Designing a minibinder for bacterial nicotinate-nucleotide adenylyltransferase

Our target was bacterial nicotinate-nucleotide adenylyltransferase: MKDKTGVIHGRFQMLHKGHMEYLLAGKERCQHLIIGICNPDPILTKYSDANPHRSLPLSNPLTYFERYQMIQGSLLENNISMEEFDIVPFPINYPELLSNYAPKDAKYYMTIYDQWSMDKKAALEEYGYHVEVMWQRTNEQKFTSGTEVRRRMVAGESWHHLVTDFVYRYVKEHKIDIRIRQIAAEEGKSDD

Our starting binder, the first baseline, was: MTQEQKEKLAKIFSMKELDALYKRLLKKGTDESWKLVKQVFEVAEVKDKEEEEKEEEEEKEEQ

Predicted starting complex, target first:
């Protein structure tokens, strides 16, 4: 029997095929899927005063709205209708606020890669969320990542095969690949 | 996998076929199928590079 509501969260800086297979697998487990976008605004992302030169705009080059549109468009492209999902902000660093964005009684799906994933699971459970481990994987079992997609954009290496067709078109139409190369160039000048 | 092997497979499989293949391999979820997922993406990269080179040649001819 399917869960009534499932929740998957992530940064989605950039949505890639690994994310999509996880989202589609999660959708198969529930009647309605909520996709939580982490770090929706700078105020919800802590900036370290102890290391101000460690600003990581290359790791967070997309706005919430851009990530929202990439996820929505890619799910529609994969025949998931608008009534089958919602996309919401997901301030993971403030677990006390998560119930403002998703039902507390939903099933929170996670993949466990390492101790950090385990610590996140424990923190969510401590706040009363129902976590279900969908996948247990090693870091070697990632076939791509948002970091790898962005690195390829900077290096001029091929990346279209790592993302959905919708994401590829979106990046080109909005010149996001140019933005990411510019961010990388500026970090190389000031990152030290 | 050697570059020659990747190029041969890139000529045999369409991008759509490679997409379907990695999805099936992910559903199997074995260590063996996981190794094959990585190989599928290596072949897909070759196809991307070939398409990029074709686009560059077309742009030069238009000038």
């Amino acid at each position: 029997m399917k869960d009534k509501t499932g929740v998957i969260h992530g940064r989605f800086q950039m949505l890639h095929k690994g994310h999509m297979e996880y989202l589609l697998a999660g959708k198969e487990r529930c009647q309605h899927l909520i996709i939580g976008i982490c770090n929706p605004d700078p105020i919800l992302t802590k900036y370290s005063d102890a290391n101000p030169h460690r600003s990581l705009p290359l790791s967070n080059p997309l706005t919430y709205f851009e990530r929202y549109q990439m996820i929505q468009g890619s799910l529609l492209e994969n025949n998931i209708s608008m009534e089958e999902f919602d996309i919401v902000p997901f301030p993971i660093n403030y677990p006390e606020l998560l119930s403002n964005y998703a039902p507390k009684d939903a099933k929170y799906y996670m993949t466990i890669y390492d101790q950090w994933s385990m610590d996140k699971k424990a923190a969510l459970e401590e706040y009363g969320y129902h976590v279900e481990v969908m996948w247990q994987r090693t870091n070697e079992q990632k076939f791509t990542s948002g970091t790898e997609v962005r690195r390829r954009m900077v290096a001029g290496e091929s990346w279209h095969h790592l993302v959905t067709d919708f994401v590829y078109r979106y990046v080109k139409e909005h010149k996001i690949d140019i933005r990411i190369r510019q961010i990388a160039a500026e970090e190389g000048k000031s990152d030290d | 996998m050697t570059q020659e092997q990747k190029e041969k497979l890139a000529k045999i499989f369409s991008m759509k076929e490679l997409d379907a293949l990695y999805k099936r391999l992910l559903k199997k979820g074995t260590d063996e199928s996981w190794k094959l997922v990585k190989q599928v993406f290596e072949v897909a990269e070759v196809k991307d590079k070939e398409e990029e080179e074709k686009e560059e040649e077309e742009e030069k001819e238009e000038q």

Every structure and binding outcome here was predicted by computer, and none was measured.

Mutant 1. We began with D19Y, W34P, E45Q and E52M. The binder's D19 and E45 formed salt bridges with the target's K17 and R152, W34 lay against the target's Q141–F143 loop, and E52 hydrogen-bonded to its S158. Predicted binding deteriorated sharply versus the baseline, and the binder could not be placed reliably. Losing both salt bridges probably hurt, as might putting proline in a helix.

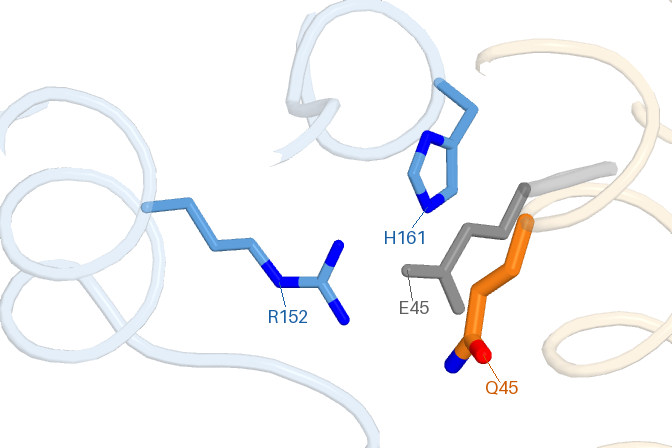
E45Q overlaid on the baseline pose, with the old side chain gray, the new one orange, and target residues R152 and H161 blue. Here and below, any dashes link polar atoms that lie close in one sampled model; only those that persist from model to model count as bonds in the text.

Mutant 2. Next came M15Y, Y22Q, K23R and K38S. M15 grazed the target's H161, Y22 and K23 rested on its E21, and K38 hydrogen-bonded to its E140 backbone. Following these changes, the complex showed severely impaired predicted binding and no trustworthy arrangement. One suspect was the loss of Y22, whose ring also covered the target's K17 and whose hydrogen bond reached E21.

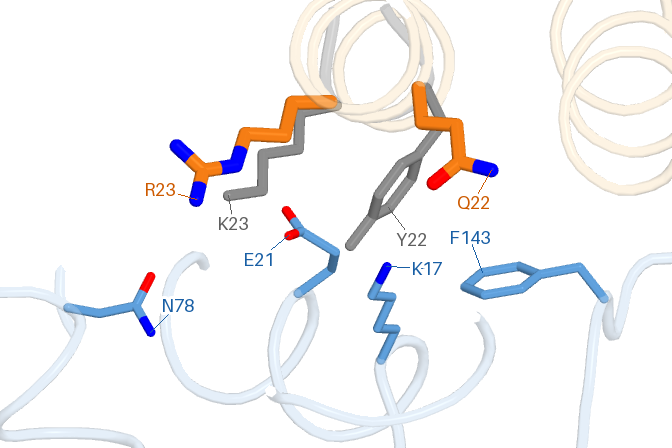
Y22Q and K23R overlaid on the baseline pose, near target K17, E21, N78 and F143.

Mutant 3. Now consider D19E, D31E, V37L and E52D. D19 paired with the target's K17, D31 brushed its Q141, V37 sat on its F143, and E52 bonded to its S158. This binder was predicted to engage far less tightly than the baseline, and its position was uncertain. Every charge was preserved, so side-chain length and shape may have mattered.

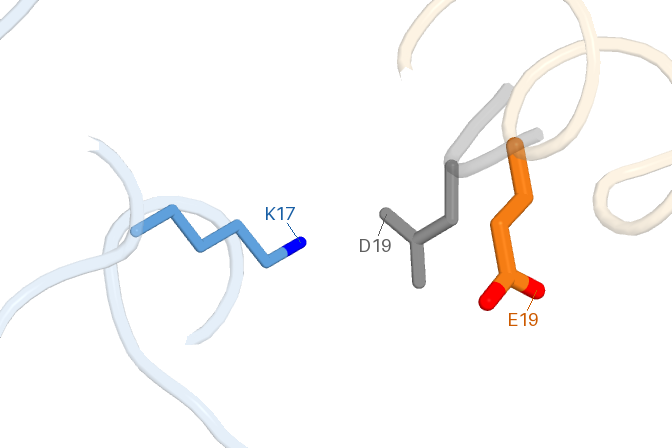
D19E overlaid on the baseline pose, beside target K17.

Mutant 4. Here the changes were Y22L and D48P. Y22 held the target's K17 and E21, while D48 nestled against its S158, H160 and H161, hydrogen-bonding to both histidines' backbones. Modelled binding fell steeply, with no dependable pose. Neither replacement could supply the old side-chain hydrogen bonds, and proline may also have bent the binder's third helix.

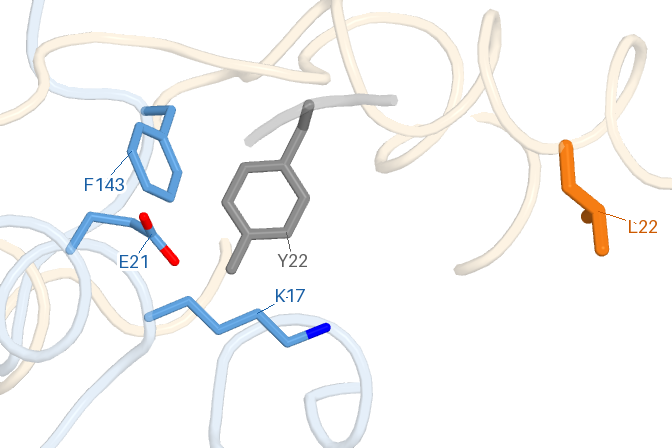
Y22L overlaid on the baseline pose, near target K17, E21 and F143.

Mutant 5. Y22R and W34Y replaced two aromatics, one lying on the target's K17 and E21, the other on its Q141–F143 loop with a hydrogen bond to the E140 backbone. Afterwards the complex showed impaired predicted binding, and its geometry was unsettled. Arginine might have suited the target's E21 but been repelled by K17, and tyrosine offered the loop less surface.

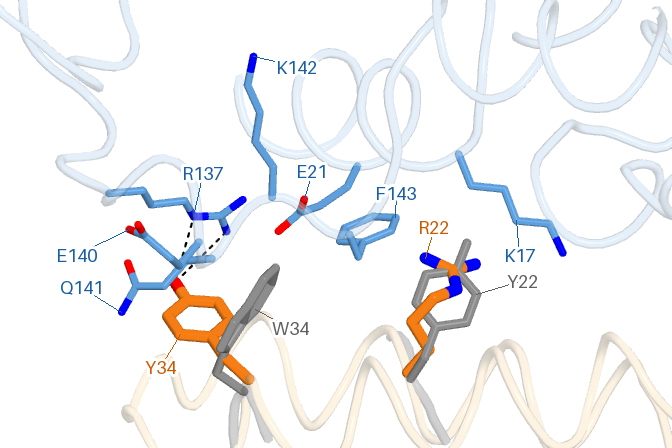
W34Y and Y22R with target K17, E21, R137 and E140–F143.

Mutant 6. Then we had D19K, A44R, E45A and E52R. The three acids contacted the target's K17, R152 and S158, respectively, and A44 touched its H161. The resulting binder was predicted to engage much less tightly, without a credible pose. Electrostatics offered a likely reason: both salt bridges were removed, and positive charge was added facing an already basic surface.

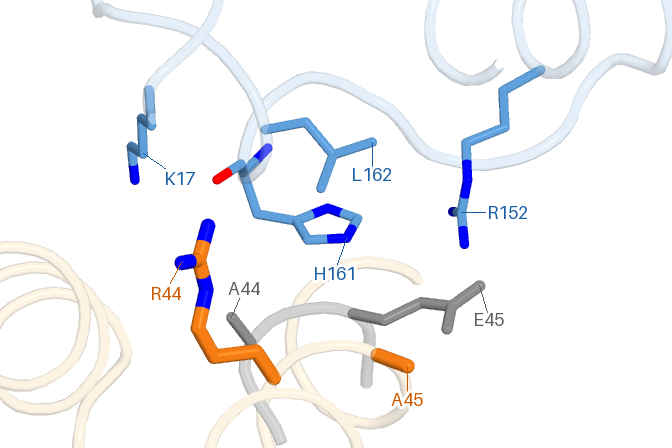
E45A and A44R overlaid on the baseline pose, near target K17, R152, H161 and L162.

Mutant 7. D19E came paired with L26M. D19 formed the salt bridge to the target's K17, and L26 leaned on its E21 and F143. Computed binding deteriorated versus the baseline. M26 kept both neighbors and reached the target's W135 too, but E19 made no lasting contact. I would infer that the shorter aspartate suited K17 better, though methionine could share the blame.

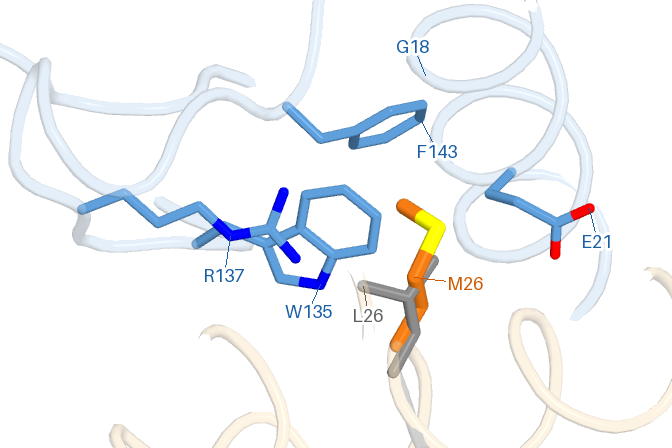
L26M with target G18, E21, W135, R137 and F143.

Mutant 8. Take F41M and E45P. F41 sat among the target's K17, F143, H161 and L162, while E45 paired with its R152 and touched H161. Following these changes, predicted binding was badly impaired and the placement unreliable. Proline removed a salt bridge and probably disturbed the helix, so this told us little about methionine at 41.

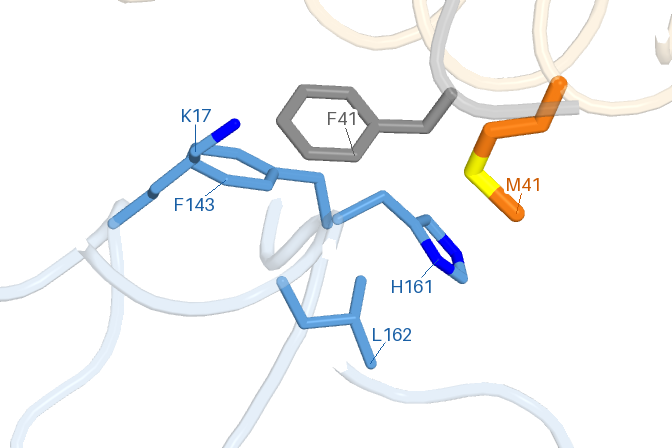
F41M overlaid on the baseline pose, among target K17, F143, H161 and L162.

Mutant 9. D19P, K23N, E45Q and E52T changed the binder's partners for the target's K17, E21, R152 and S158, in that order. This binder was expected to engage far less tightly than the baseline, and no convincing complex emerged. As in mutant 1, two salt bridges were sacrificed and a helix received a proline, either of which could explain it.

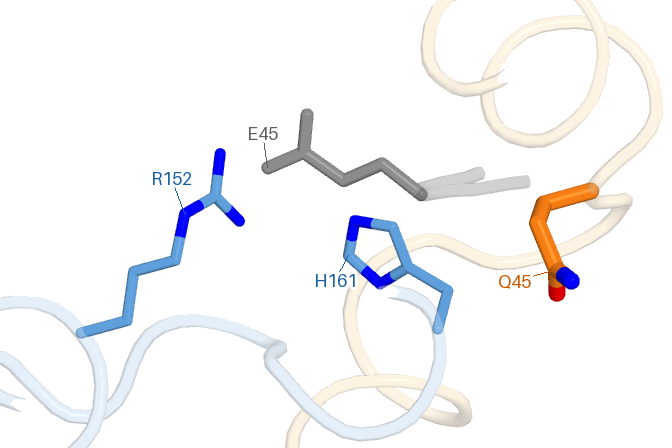
E45Q overlaid on the baseline pose, beside target R152 and H161.

Mutant 10. V37I and A44L both lay in the binder's third helix, where V37 touched the target's F143 and A44 its H161. Predicted binding improved greatly, and this became the baseline, with both changes carried forward. I37 and L44 kept the same partners, and an unfavorable approach between the binder's E45 and the target's E157 disappeared. The larger hydrophobic groups plausibly fitted the two rings more snugly, though the contacts hardly explained so large a gain.

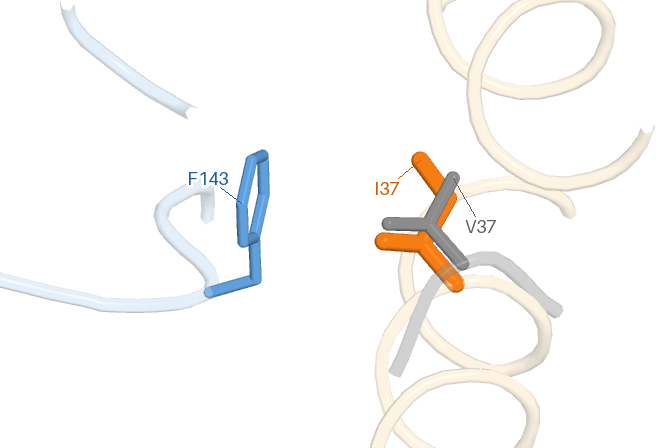
V37I beside target F143.

Mutant 11. On that baseline came K23R, L26A, F41R and K49E. K23 now formed a salt bridge with the target's E21, L26 touched its E21 and F143, F41 lay among its K17, F143, H161 and L162, and K49 skimmed its S158. Following these changes, the complex showed improved predicted binding, and all four entered the baseline.

R41 kept contact with the target's F143 and L162, hydrogen-bonded to the F143 backbone and formed a salt bridge with E148, although it lay near the positive R152. R23 rested on the target's E21 and L24, while A26 and E49 made only glancing contact. Elsewhere, the binder's L44 gained contact with F143 as W34 lost it, and M15 and D19 settled against the target's H161 and K17. Arginine's combination of a greasy stem and a charged tip at 41 was an appealing explanation, but it was never tested alone.

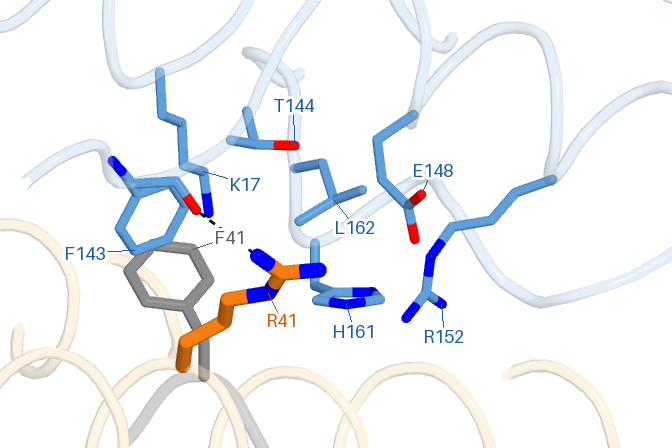
F41R with target K17, F143, T144, E148, R152, H161 and L162.

Mutant 12. Next were D19N, R41E, E49M and E52D. D19 and R41 paired with the target's K17 and E148, E49 grazed its S158, and E52 hydrogen-bonded there. This binder was predicted to engage much less tightly than the new baseline, with its pose in doubt. Neutralizing 19 and reversing the charge at 41 probably cost both salt bridges, and left an acid facing E148.

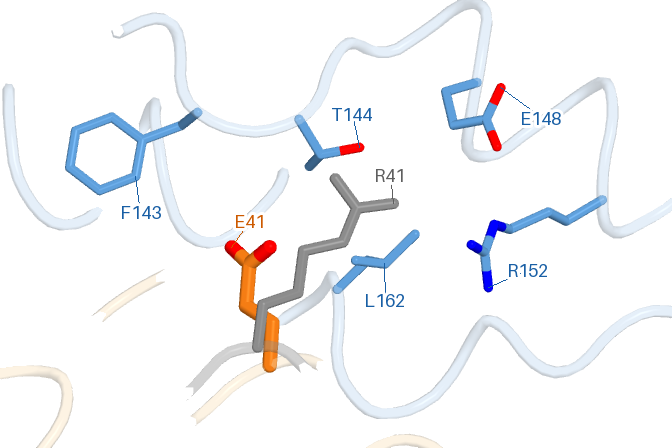
R41E with target F143, T144, E148, R152 and L162.

Mutant 13. Now take Y22S, I37A, E45H and E52Q. Y22 spanned the target's K17, E21 and F143, I37 also met F143, and the two glutamates held its R152 and S158. Computed binding dropped far below the baseline, and the binder had no well-defined position. Shrinking two side chains likely uncovered F143, while histidine was a poor substitute for an acid opposite R152.

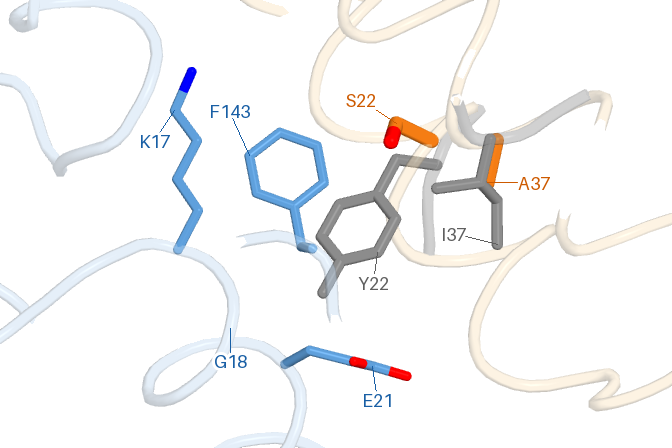
Y22S and I37A overlaid on the baseline pose, near target K17, G18, E21 and F143.

Mutant 14. W34Y returned, with E45V. W34 now lay on the target's R137, Q141 and K142, and E45 contacted its R152 and H161. After these changes, modelled binding was heavily impaired and no pose was secure. Valine could not form the salt bridge and favors helices less, and the smaller ring at 34 may have added to the loss.

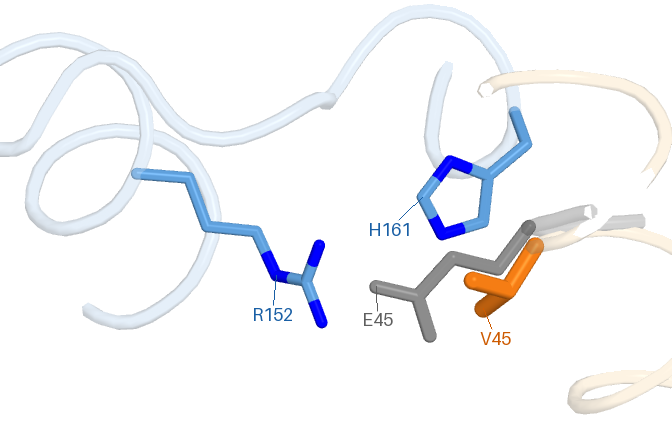
E45V overlaid on the baseline pose, beside target R152 and H161.

Mutant 15. Here we had D19N, A26G, E45Q and E49L. D19 and E45 paired with the target's K17 and R152, A26 lightly met its E21 and R137, and E49 brushed its S158. This binder was predicted to engage far less tightly, with no reliable placement. The amides kept roughly the acids' shapes, which suggested that charge mattered, although glycine could also have loosened the second helix.

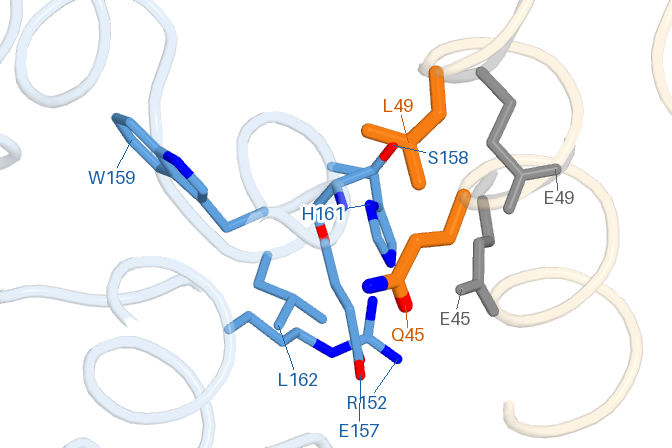
E45Q and E49L overlaid on the baseline pose, near target R152, E157, S158, W159, H161 and L162.

Mutant 16. M15L and D48W flanked the target's H161. M15 rested on it, while D48 hydrogen-bonded to it and to the target's backbone from W159 to H161. Predicted binding deteriorated markedly, and the complex was poorly defined. A bulky tryptophan probably could neither fit this niche nor accept hydrogen bonds as aspartate did.

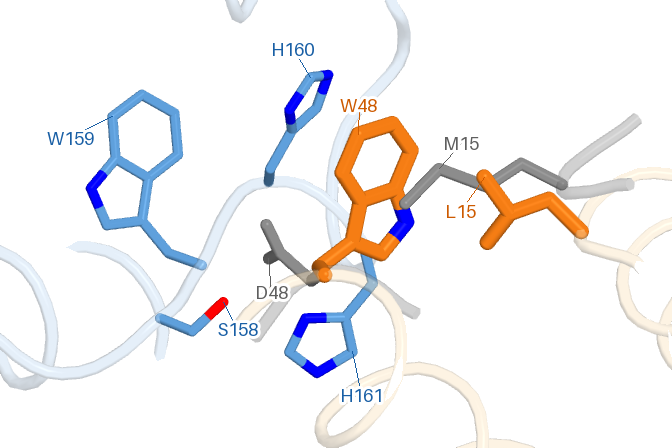
D48W and M15L with target S158, W159, H160 and H161.

Mutant 17. Consider Y22F, L44M, E45D and E52I. Y22 hydrogen-bonded to the target's E21, L44 touched its F143 and H161, and E45 and E52 held its R152 and S158. Following these changes, the complex showed greatly impaired predicted binding and an uncertain pose. Phenylalanine and isoleucine could not supply the old hydrogen bonds, and aspartate may have fallen short of R152.

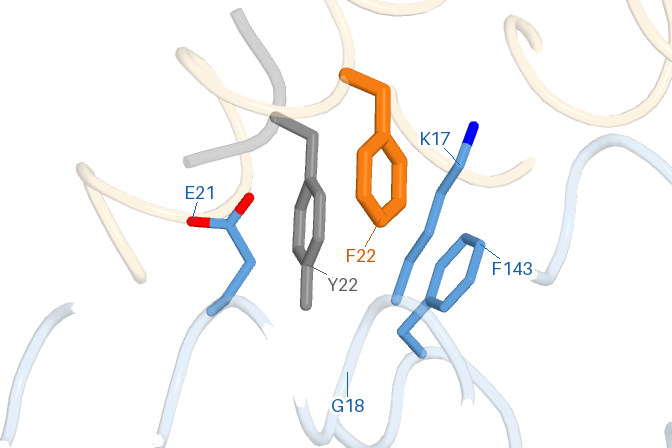
Y22F with target K17, G18, E21 and F143.

The best design was therefore mutant 11, carrying K23R, L26A, V37I, F41R, A44L and K49E. Its interface was modelled confidently, and its predicted binding was far better than the start's.

Its sequence was: MTQEQKEKLAKIFSMKELDALYRRLAKKGTDESWKLIKQVREVLEVKDEEEEEKEEEEEKEEQ

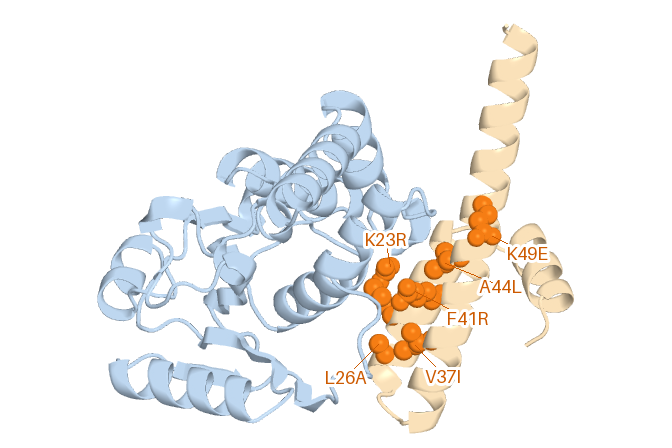
The final complex, with the target pale blue, the binder pale orange, and side chains that differ from the start as orange spheres.

So what did this target want? The predictions favored hydrophobic packing on its F143 and H161, from the binder's I37 and L44, supported by M15. Nearby they favored a tyrosine at 22, offering a ring and a hydrogen bond to the target's E21, and a tryptophan at 34 against its R137, Q141 and K142.

Around that core, they favored matched charges: the binder's D19 for the target's K17, E45 for R152, and R41 for E148. They also favored a compact aspartate at 48 for the target's W159–H161 backbone, with E52 bonding to S158. Binder positions 23, 26 and 49 tolerated some change.

The predictions disfavored mutants with prolines in the helices, neutralized or resized interface acids, smaller aromatics, or bulk at 48. Since changes always came in groups, each single-position preference remained an inference.